# Side-chain changes in a nanobody against arsenate reductase

The target was an arsenate reductase from Bacillota, or possibly one domain of it.

Target sequence: MNIQIFGKSKCFDTKKAERYFKERRISFQSVDLLKYGISPGELKSVKNAVGLDALIDARHPDAALLTYLAYEEDKLEKLLEVPRLLKTPIVRNGRQATVGYCPEIWKDWS

Starting nanobody: QVQLVESGGGLVQAGGSLRLSCAASGRTSKLWIMGWYRQAPGKQRELVAAINFYGFTFYGDFVKGRFTISRGNAKNTVYLQMNSLSVEDTAVYYCAADADGFSSINSLTEEDFDYWGQGTQVTVSS

Predicted starting complex, target first:
């Protein structure tokens, strides 16, 4: 397993995800999304796994900025530029990914 | 668009130390992964160490705690501190960088790196 967690420090579900892997003694890289962002390759891989709509924190007031963009690649670029629009936690295991607290999926990862 | 220039190679006696440096110039886009590969004559090129933008590192099994990779403050320079060198460490050392950042630091392949330096020779004498 090759776990990365991209999260926000004030996101409760990010803390729950970190606890899930800690309690199971699974090593992971924890990335503060607002401090470091996420790479283009990482975000594209997550989008391929979960779809673009799952990436967007639709409750964020600035999510409307994305509705003005016609193309998926432009939306992804805006999300890279403005990471606060991303829904957290983003959890990667190689090419597999989830967004949110998803222990039912993670339990079956290898 | 990105140029990588290595320095710090040379001749050293077994048990000695060297510090390799690699500076990236050109485009100002982030280099999400930087690392070092090496190739001895007649052998396949192998990953020595890598570091990502988040500060996580990977070392090849043969390193055995002897080498340390680090990045400079601007994150466009990478260093490899090599201690306790032996004749088996003799090789050309290549700096490599990736602007995309797709792969996890624990699953890198040569195809993950878009930019490569010219290499610097490290020779360890017995």
């Amino acid at each position: 397993m090759n776990i990365q967690i991209f999260g926000k420090s004030k996101c409760f579900d990010t803390k729950k995800a970190e606890r899930y892997f800690k309690e199971r003694r699974i090593s992971f890289q924890s990335v503060d999304l607002l401090k470091y962002g996420i790479s283009p390759g990482e975000l594209k891989s997550v989008k391929n796994a979960v779809g673009l709509d799952a990436l967007i924190d639709a409750r964020h007031p600035d999510a409307a900025l994305l509705t003005y963009l016609a193309y998926e690649e432009d939306k992804l670029e805006k999300l890279l530029e403005v990471p606060r629009l991303l829904k957290t936690p983003i959890v990667r295991n190689g090419r597999q990914a989830t967004v949110g607290y998803c222990p039912e999926i993670w339990k079956d990862w290898s | 668009q990105v140029q990588l220039v290595e320095s710090g190679g040379g001749l050293v006696q077994a048990g000695g130390s060297l510090r390799l440096s690699c500076a990236a110039s050109g485009r100002t886009s982030k280099l999400w992964i930087m690392g070092w590969y090496r190739q001895a004559p007649g052998k396949q090129r192998e990953l020595v160490a890598a570091i990502n933008f988040y500060g996580f590192t990977f070392y090849g099994d043969f390193v055995k705690g002897r080498f340390t990779i680090s990045r400079g403050n601007a994150k466009n320079t990478v260093y490899l501190q090599m201690n306790s060198l032996s004749v088996e460490d003799t090789a050309v050392y290549y700096c490599a960088a990736d602007a995309d950042g797709f792969s996890s630091i624990n699953s890198l392949t040569e195809e993950d790196f878009d930019y490569w330096g010219q290499g610097t020779q490290v020779t360890v004498s017995s």

The site centred on target residues Tyr36 to Glu42, a stretch of helix and loop, with Ser45 just beyond. Beside it lay the target's strand residues Gln4, Phe6, Gln29, Ser30, Val31 and Arg92, and its loop residues Asn2, Gly94 and Arg95. Numbering is sequential along each chain and follows no antibody scheme.

The starting nanobody met this surface through Trp32 in CDR1, Tyr54 and Phe56 in CDR2, and Asp100, Gly101, Phe102 and Ser104 in CDR3. Each mutant was built on the best design so far, called the parent. All structures and binding outcomes here were computed, and none was tested by experiment.

## Trp32Tyr and Phe102Gly

Trp32Tyr and Phe102Gly were assessed together, and the verdict was a predicted loss. In the parent, Trp32 lay against target Ile38, Ser39 and Pro40. Phe102 covered target Gly41, Ser45 and Arg95, and its backbone hydrogen-bonded to target Arg92. The mutant could not be placed reliably. Shrinking one ring and deleting another probably cost packing, though their shares were not separated.

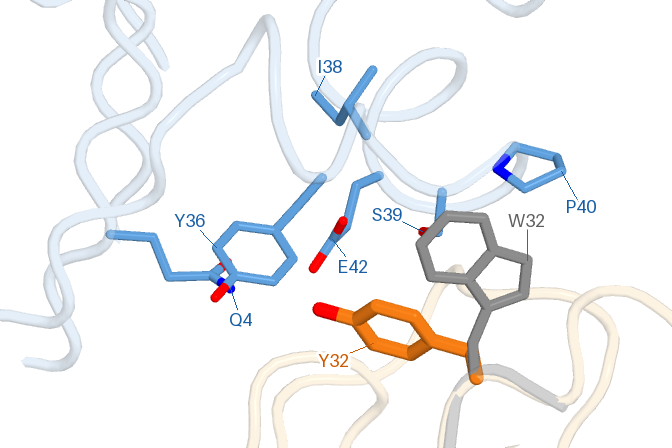
Trp32Tyr overlaid on the parent's pose near target Ile38, Ser39 and Pro40, with the old side chain gray, the new one orange and target residues blue. Here and below, any dashes link polar atoms that lie close in one sampled model; the description keeps to bonds found in a majority of the models.

## Asn106Phe

Predicted binding with Asn106Phe worsened. This CDR3 asparagine had only grazed target Asn2 and Gln29, and with phenylalanine the binding geometry became uncertain. A bulky nonpolar ring may have been a poor neighbour for those polar amides.

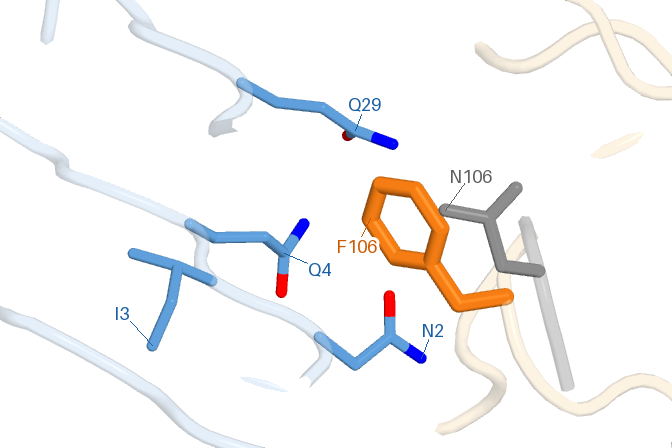
Asn106Phe overlaid on the parent's pose near target Asn2, Gln4 and Gln29.

## Phe53Lys and Gly101Arg

With Phe53Lys and Gly101Arg in place, modelled binding fell. Phe53 in CDR2 had brushed target Tyr36, while the Gly101 backbone had hydrogen-bonded to target Ser39. No dependable complex emerged. Glycine allows a close backbone approach that arginine might obstruct, but the lysine could also have been responsible.

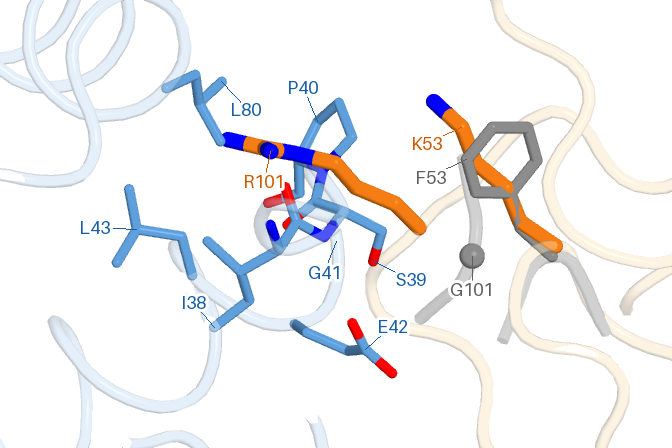
Gly101Arg and Phe53Lys overlaid on the parent's pose, with target Ile38 through Leu43.

## Trp32Lys and Asp100Leu

Against the parent, the Trp32Lys and Asp100Leu mutant had a looser predicted hold on the target. Lysine removed the broad indole face that had covered target Ile38 to Pro40. Leucine altered a residue whose backbone had hydrogen-bonded to target Ser39 and Gly41. The mutant's position was unresolved, leaving lost packing and a disturbed CDR3 both plausible.

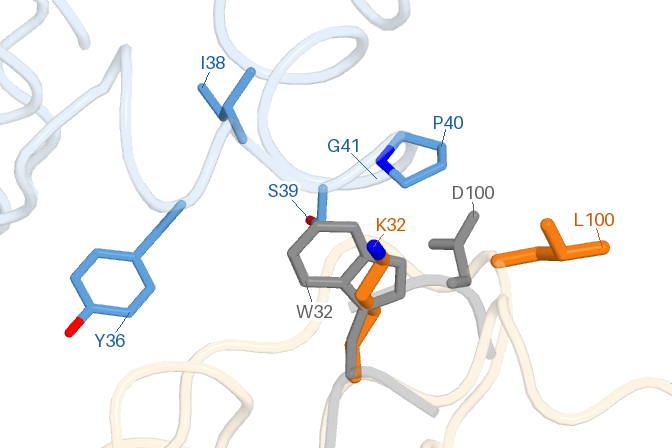
Trp32Lys and Asp100Leu overlaid on the parent's pose near target Ile38 through Gly41.

## Asn52His

Asn52His compromised predicted affinity. Asn52 in CDR2 had made only marginal contact with target Gln29, yet the mutant had no trustworthy placement. That contact explained little; the small asparagine may instead have helped shape the loop carrying Tyr54.

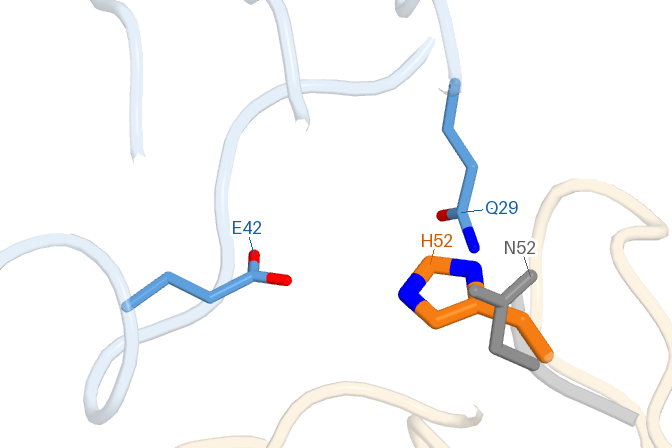
Asn52His overlaid on the parent's pose, with target Gln29 and Glu42.

## Tyr54Trp and Ser104Met

For Tyr54Trp with Ser104Met, computed binding deteriorated relative to the parent. Tyr54 had nestled among target Phe6, Val31, Tyr36 and Glu42, hydrogen-bonding to that glutamate and to the target's Ser39 backbone. Ser104 had hydrogen-bonded to target Asn2. The new contacts could not be established. Tryptophan is larger than tyrosine and lacks its hydroxyl, so it may have fitted poorly, although methionine's part was unknown.

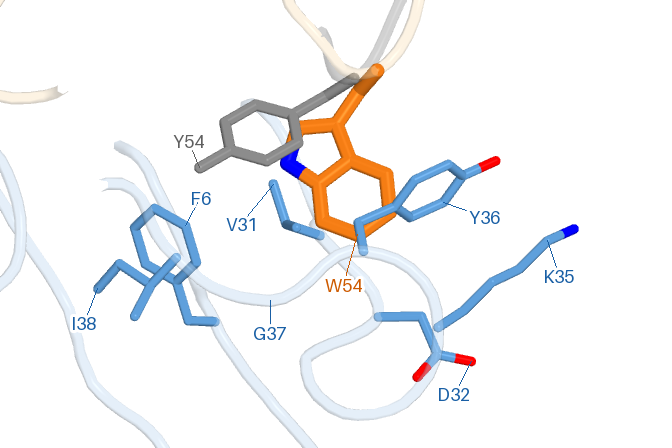
Tyr54Trp overlaid on the parent's pose among target Phe6, Val31 and Tyr36.

## Ser104Pro

Ser104Pro was assessed alone, and the verdict was a large predicted gain. Serine's hydrogen bond to target Asn2 gave way to packing of the proline ring against the same residue. Elsewhere in CDR3, Asp100 gained a hydrogen bond to the backbone of target Gly41. Nonpolar contact apparently suited position 104 better than a small hydroxyl, and the loop may have settled more favourably. This mutant became the parent.

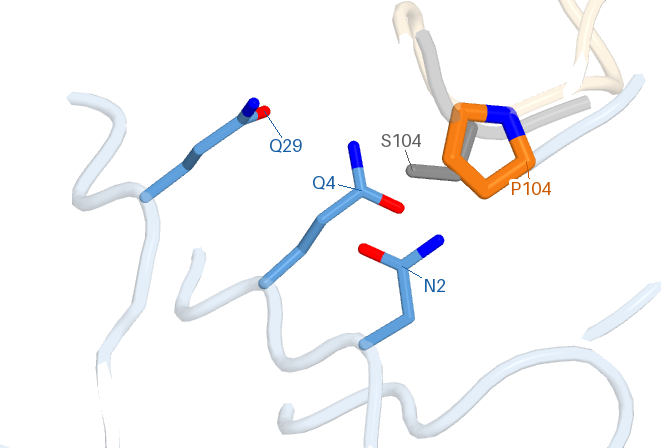
Ser104Pro beside target Asn2, Gln4 and Gln29.

## Gly101Asp and Ser107Arg

Modelled binding with Gly101Asp and Ser107Arg worsened sharply. The nanobody adopted a different pose, in which Asp101 rested on target Pro40 and the former backbone bond to target Ser39 was gone. Arg107 lay against target Gln29, whereas serine had skimmed target Asn2. Either larger, charged side chain could have displaced CDR3, and the new contacts evidently did not compensate.

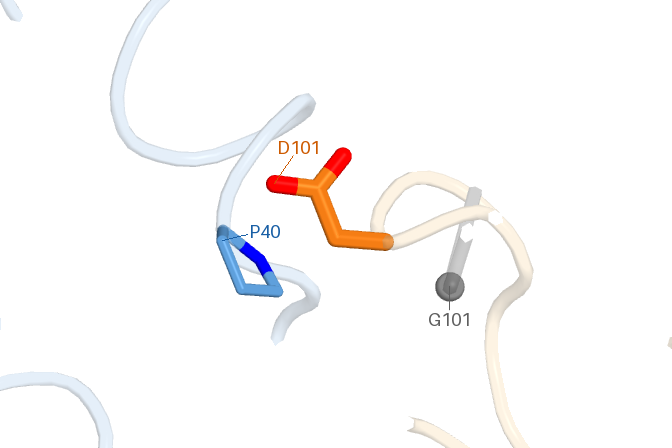
Gly101Asp near target Pro40, with the parent overlaid on the new pose.

## Lys30Phe and Trp32Tyr

With Lys30Phe and Trp32Tyr in CDR1, predicted binding fell steeply. Lys30 had been at the fringe of target Tyr36, while Trp32 had spanned target Ile38 to Pro40. No reliable arrangement was found. Both mutants carrying Tyr32 had now lost ground, suggesting that the larger indole mattered, but each included another change.

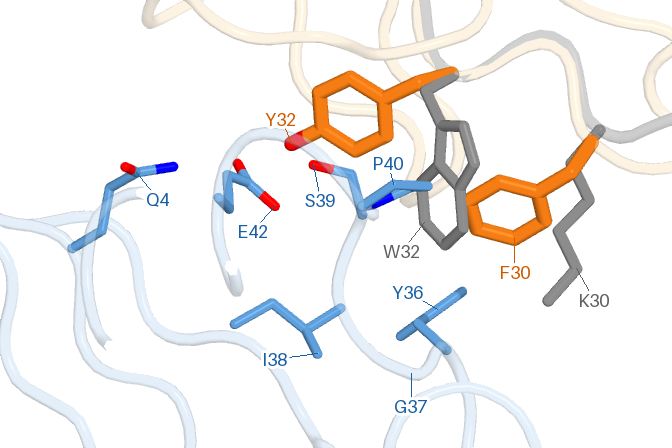
Trp32Tyr and Lys30Phe overlaid on the parent's pose beside target Tyr36 through Pro40.

## Asp100Tyr and Ser107Asn

The predicted hold of the Asp100Tyr and Ser107Asn mutant was about as firm as the parent's. Tyr100 kept the backbone bonds to target Ser39 and Gly41, and traded aspartate's extra bond to Gly41 for packing against target Pro40. Asn107 made no lasting contact, and Pro104 lost its packing with target Asn2. Gains and losses seemed to cancel, and the parent was retained.

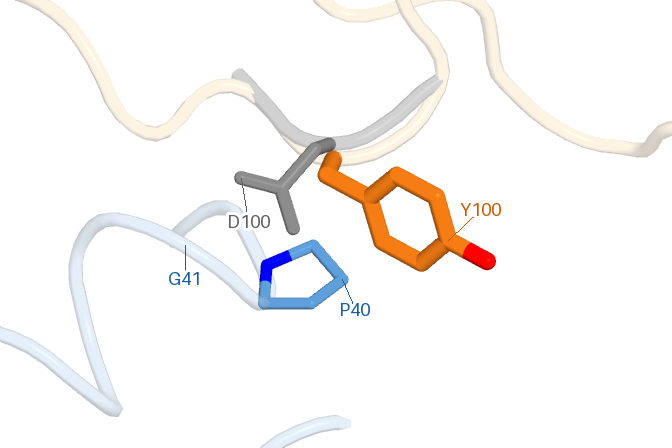
Asp100Tyr beside target Pro40 and Gly41.

## Tyr54Val

Tyr54Val severely compromised predicted affinity. It removed the ring that had sat among target Phe6, Val31 and Tyr36, along with the hydroxyl suited to bonding target Glu42 and the Ser39 backbone. The mutant could not be positioned with confidence. Short, branched valine probably could neither fill this space nor satisfy its polar groups, and here the loss belonged to position 54 alone.

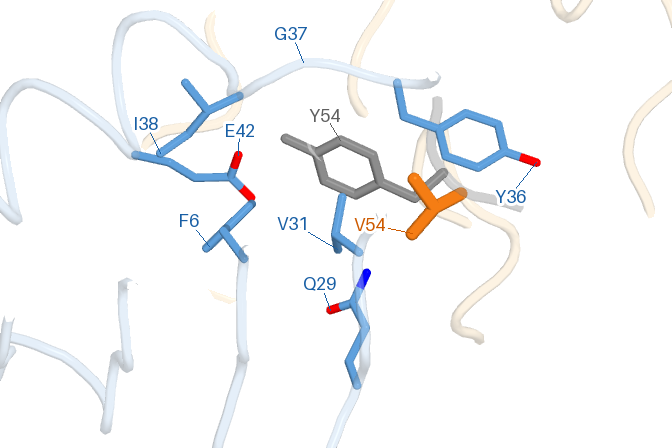
Tyr54Val among target Phe6, Val31, Tyr36 and Glu42.

## Phe53Tyr and Pro104Ile

For Phe53Tyr with Pro104Ile, computed binding improved on the parent. Tyr53 leaned against target Tyr36, as phenylalanine had in that parent. Ile104 kept the contact with target Asn2 and extended it to target Gln4. That wider packing was a plausible source of the gain, though the changes were not separated, and proline's rigidity appeared dispensable. Both changes were carried forward.

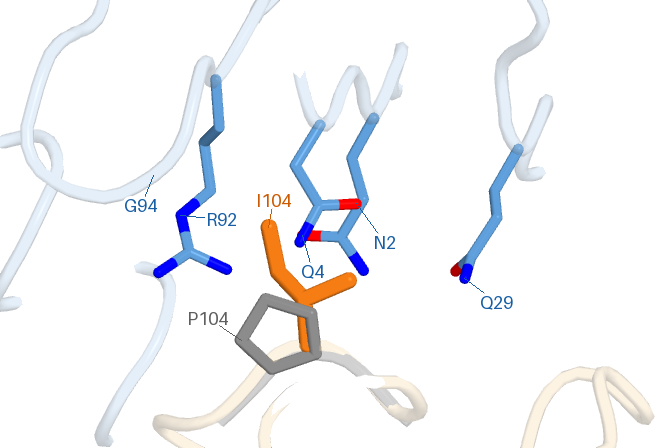
Pro104Ile near target Asn2, Gln4 and Arg92.

## Asn52Pro

The verdict on Asn52Pro was a large predicted loss. Asn52 still had only a glancing contact with target Gln29, and the mutant gave no credible complex. Since histidine and proline had both done worse here, asparagine seemed to have a structural role in CDR2 that its target contacts did not reveal.

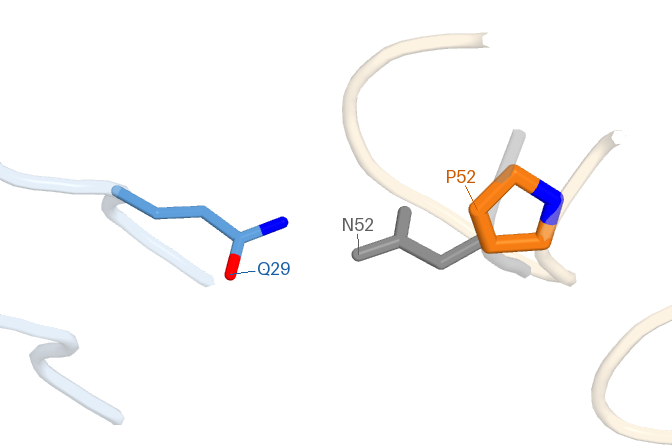
Asn52Pro beside target Gln29.

## Tyr54Trp and Asp100Phe

Predicted binding with Tyr54Trp and Asp100Phe worsened greatly. The parent's Tyr54 had bonded to target Ser39 and Glu42, and its Asp100 to target Ser39 and Gly41; the mutant's contacts remained undetermined. An aromatic residue at position 100 had been tolerated earlier, whereas every mutant lacking Tyr54 had suffered. Tryptophan was therefore the likelier cause.

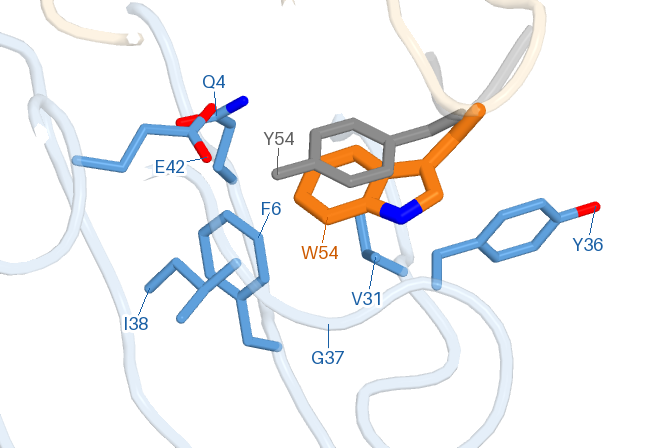
Tyr54Trp overlaid on the parent's pose among target Phe6, Val31, Tyr36 and Glu42.

## Phe58His and Leu108Val

With Phe58His and Leu108Val in place, modelled binding rose. Neither position 58 in CDR2 nor position 108 in CDR3 touched the target consistently, before or after, so the contacts did not explain the gain. Less hydrophobic bulk may have altered how the loops sat on the nanobody itself. Both changes entered the parent.

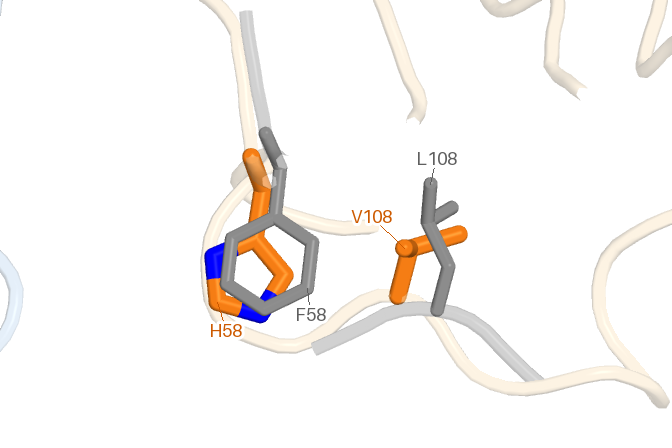
Phe58His and Leu108Val, with no target residue close enough to be drawn.

## Asp100Lys and Ile105Leu

Compared with the parent, the Asp100Lys and Ile105Leu mutant had a far looser predicted hold. Lys100 merely brushed target Pro40, without the hydrogen bonds to target Ser39 and Gly41, and Leu105 lost a faint contact with target Gln29. Phe102 parted from target Ser45 and Arg92, and Ile104 from target Gln4. A new bond from Lys30 to the backbone of target Tyr36 did not make up for this. The charge reversal may have unseated CDR3, though leucine could have contributed.

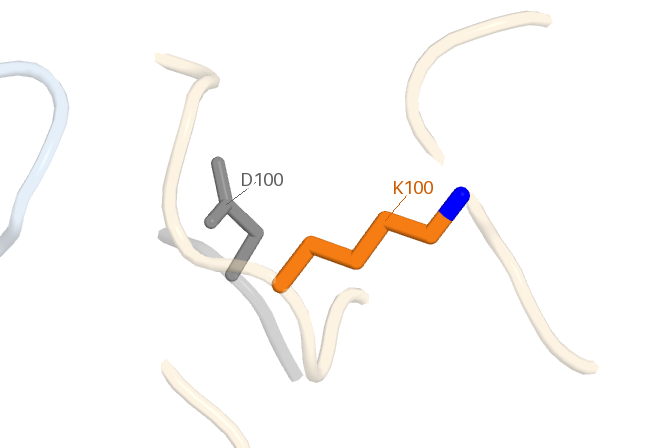
Asp100Lys, with the parent overlaid on the new pose and no target residue near enough to be drawn.

## Ala99Met and Ser107Arg

Ala99Met with Ser107Arg compromised predicted affinity. In CDR3, Met99 only skimmed target Pro40, as alanine had. Ser107 hydrogen-bonded to target Asn2 in this parent, and arginine reduced that to a light touch. Phe56 also lost its packing against target Ser30, and Ile104 against target Arg92. The longer side chains apparently added little while disturbing other contacts, and neither was kept.

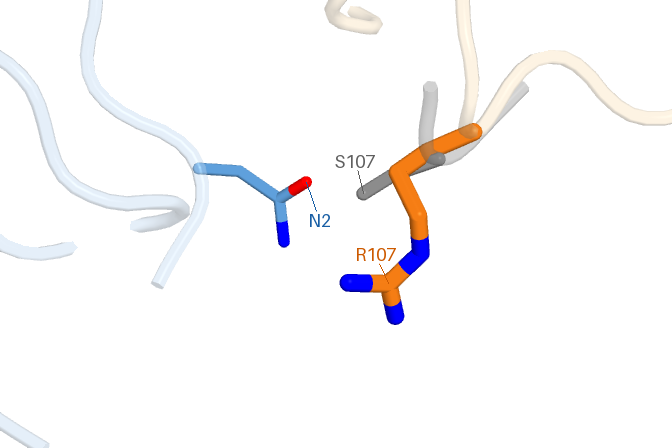
Ser107Arg beside target Asn2.

## The final design and what the target favoured

The best design was the Phe58His and Leu108Val mutant, which also differed from the start by Phe53Tyr and Ser104Ile. Its predicted binding was far better than the starting nanobody's, and its interface was modelled with confidence.

Final sequence: QVQLVESGGGLVQAGGSLRLSCAASGRTSKLWIMGWYRQAPGKQRELVAAINYYGFTHYGDFVKGRFTISRGNAKNTVYLQMNSLSVEDTAVYYCAADADGFSIINSVTEEDFDYWGQGTQVTVSS

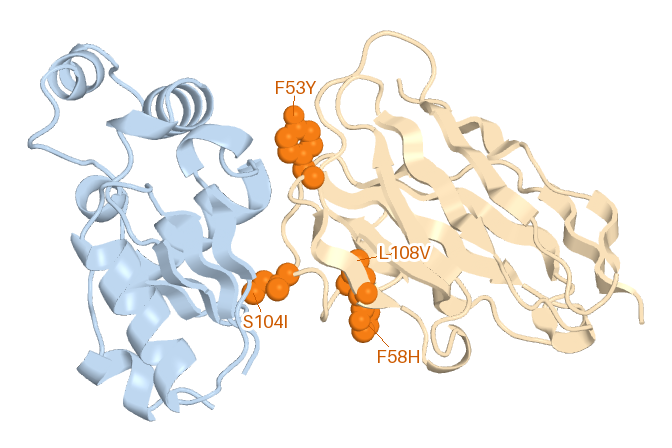
The whole final complex, with the target pale blue, the binder pale orange and side chains that differ from the start as orange spheres.

The predictions favoured, most clearly, a tyrosine at binder position 54, offering a ring to target Phe6, Val31 and Tyr36 and hydrogen bonds to target Glu42 and the Ser39 backbone. Other aromatic residues spread the contact: Trp32 over target Ile38 to Pro40, Tyr53 on target Tyr36, Phe56 on target Gln29 and Ser30, and Phe102 on target Gly41 and Ser45.

In CDR3, they favoured a backbone held close to target Ser39 and Gly41, with glycine at 101 and aspartate at 100, where tyrosine was also tolerated. Position 104 did best with a nonpolar side chain, finally an isoleucine reaching target Asn2, Gln4 and Arg92, while a small polar residue suited 107. His58 and Val108 helped as a pair, without steady target contact.

The predictions argued against replacing Tyr54 or Asn52, and against phenylalanine at 106. On the weaker evidence of paired changes, they also disfavoured shrinking Trp32 or Phe102, and placing lysine at 100, a charged residue at 101 or arginine at 107.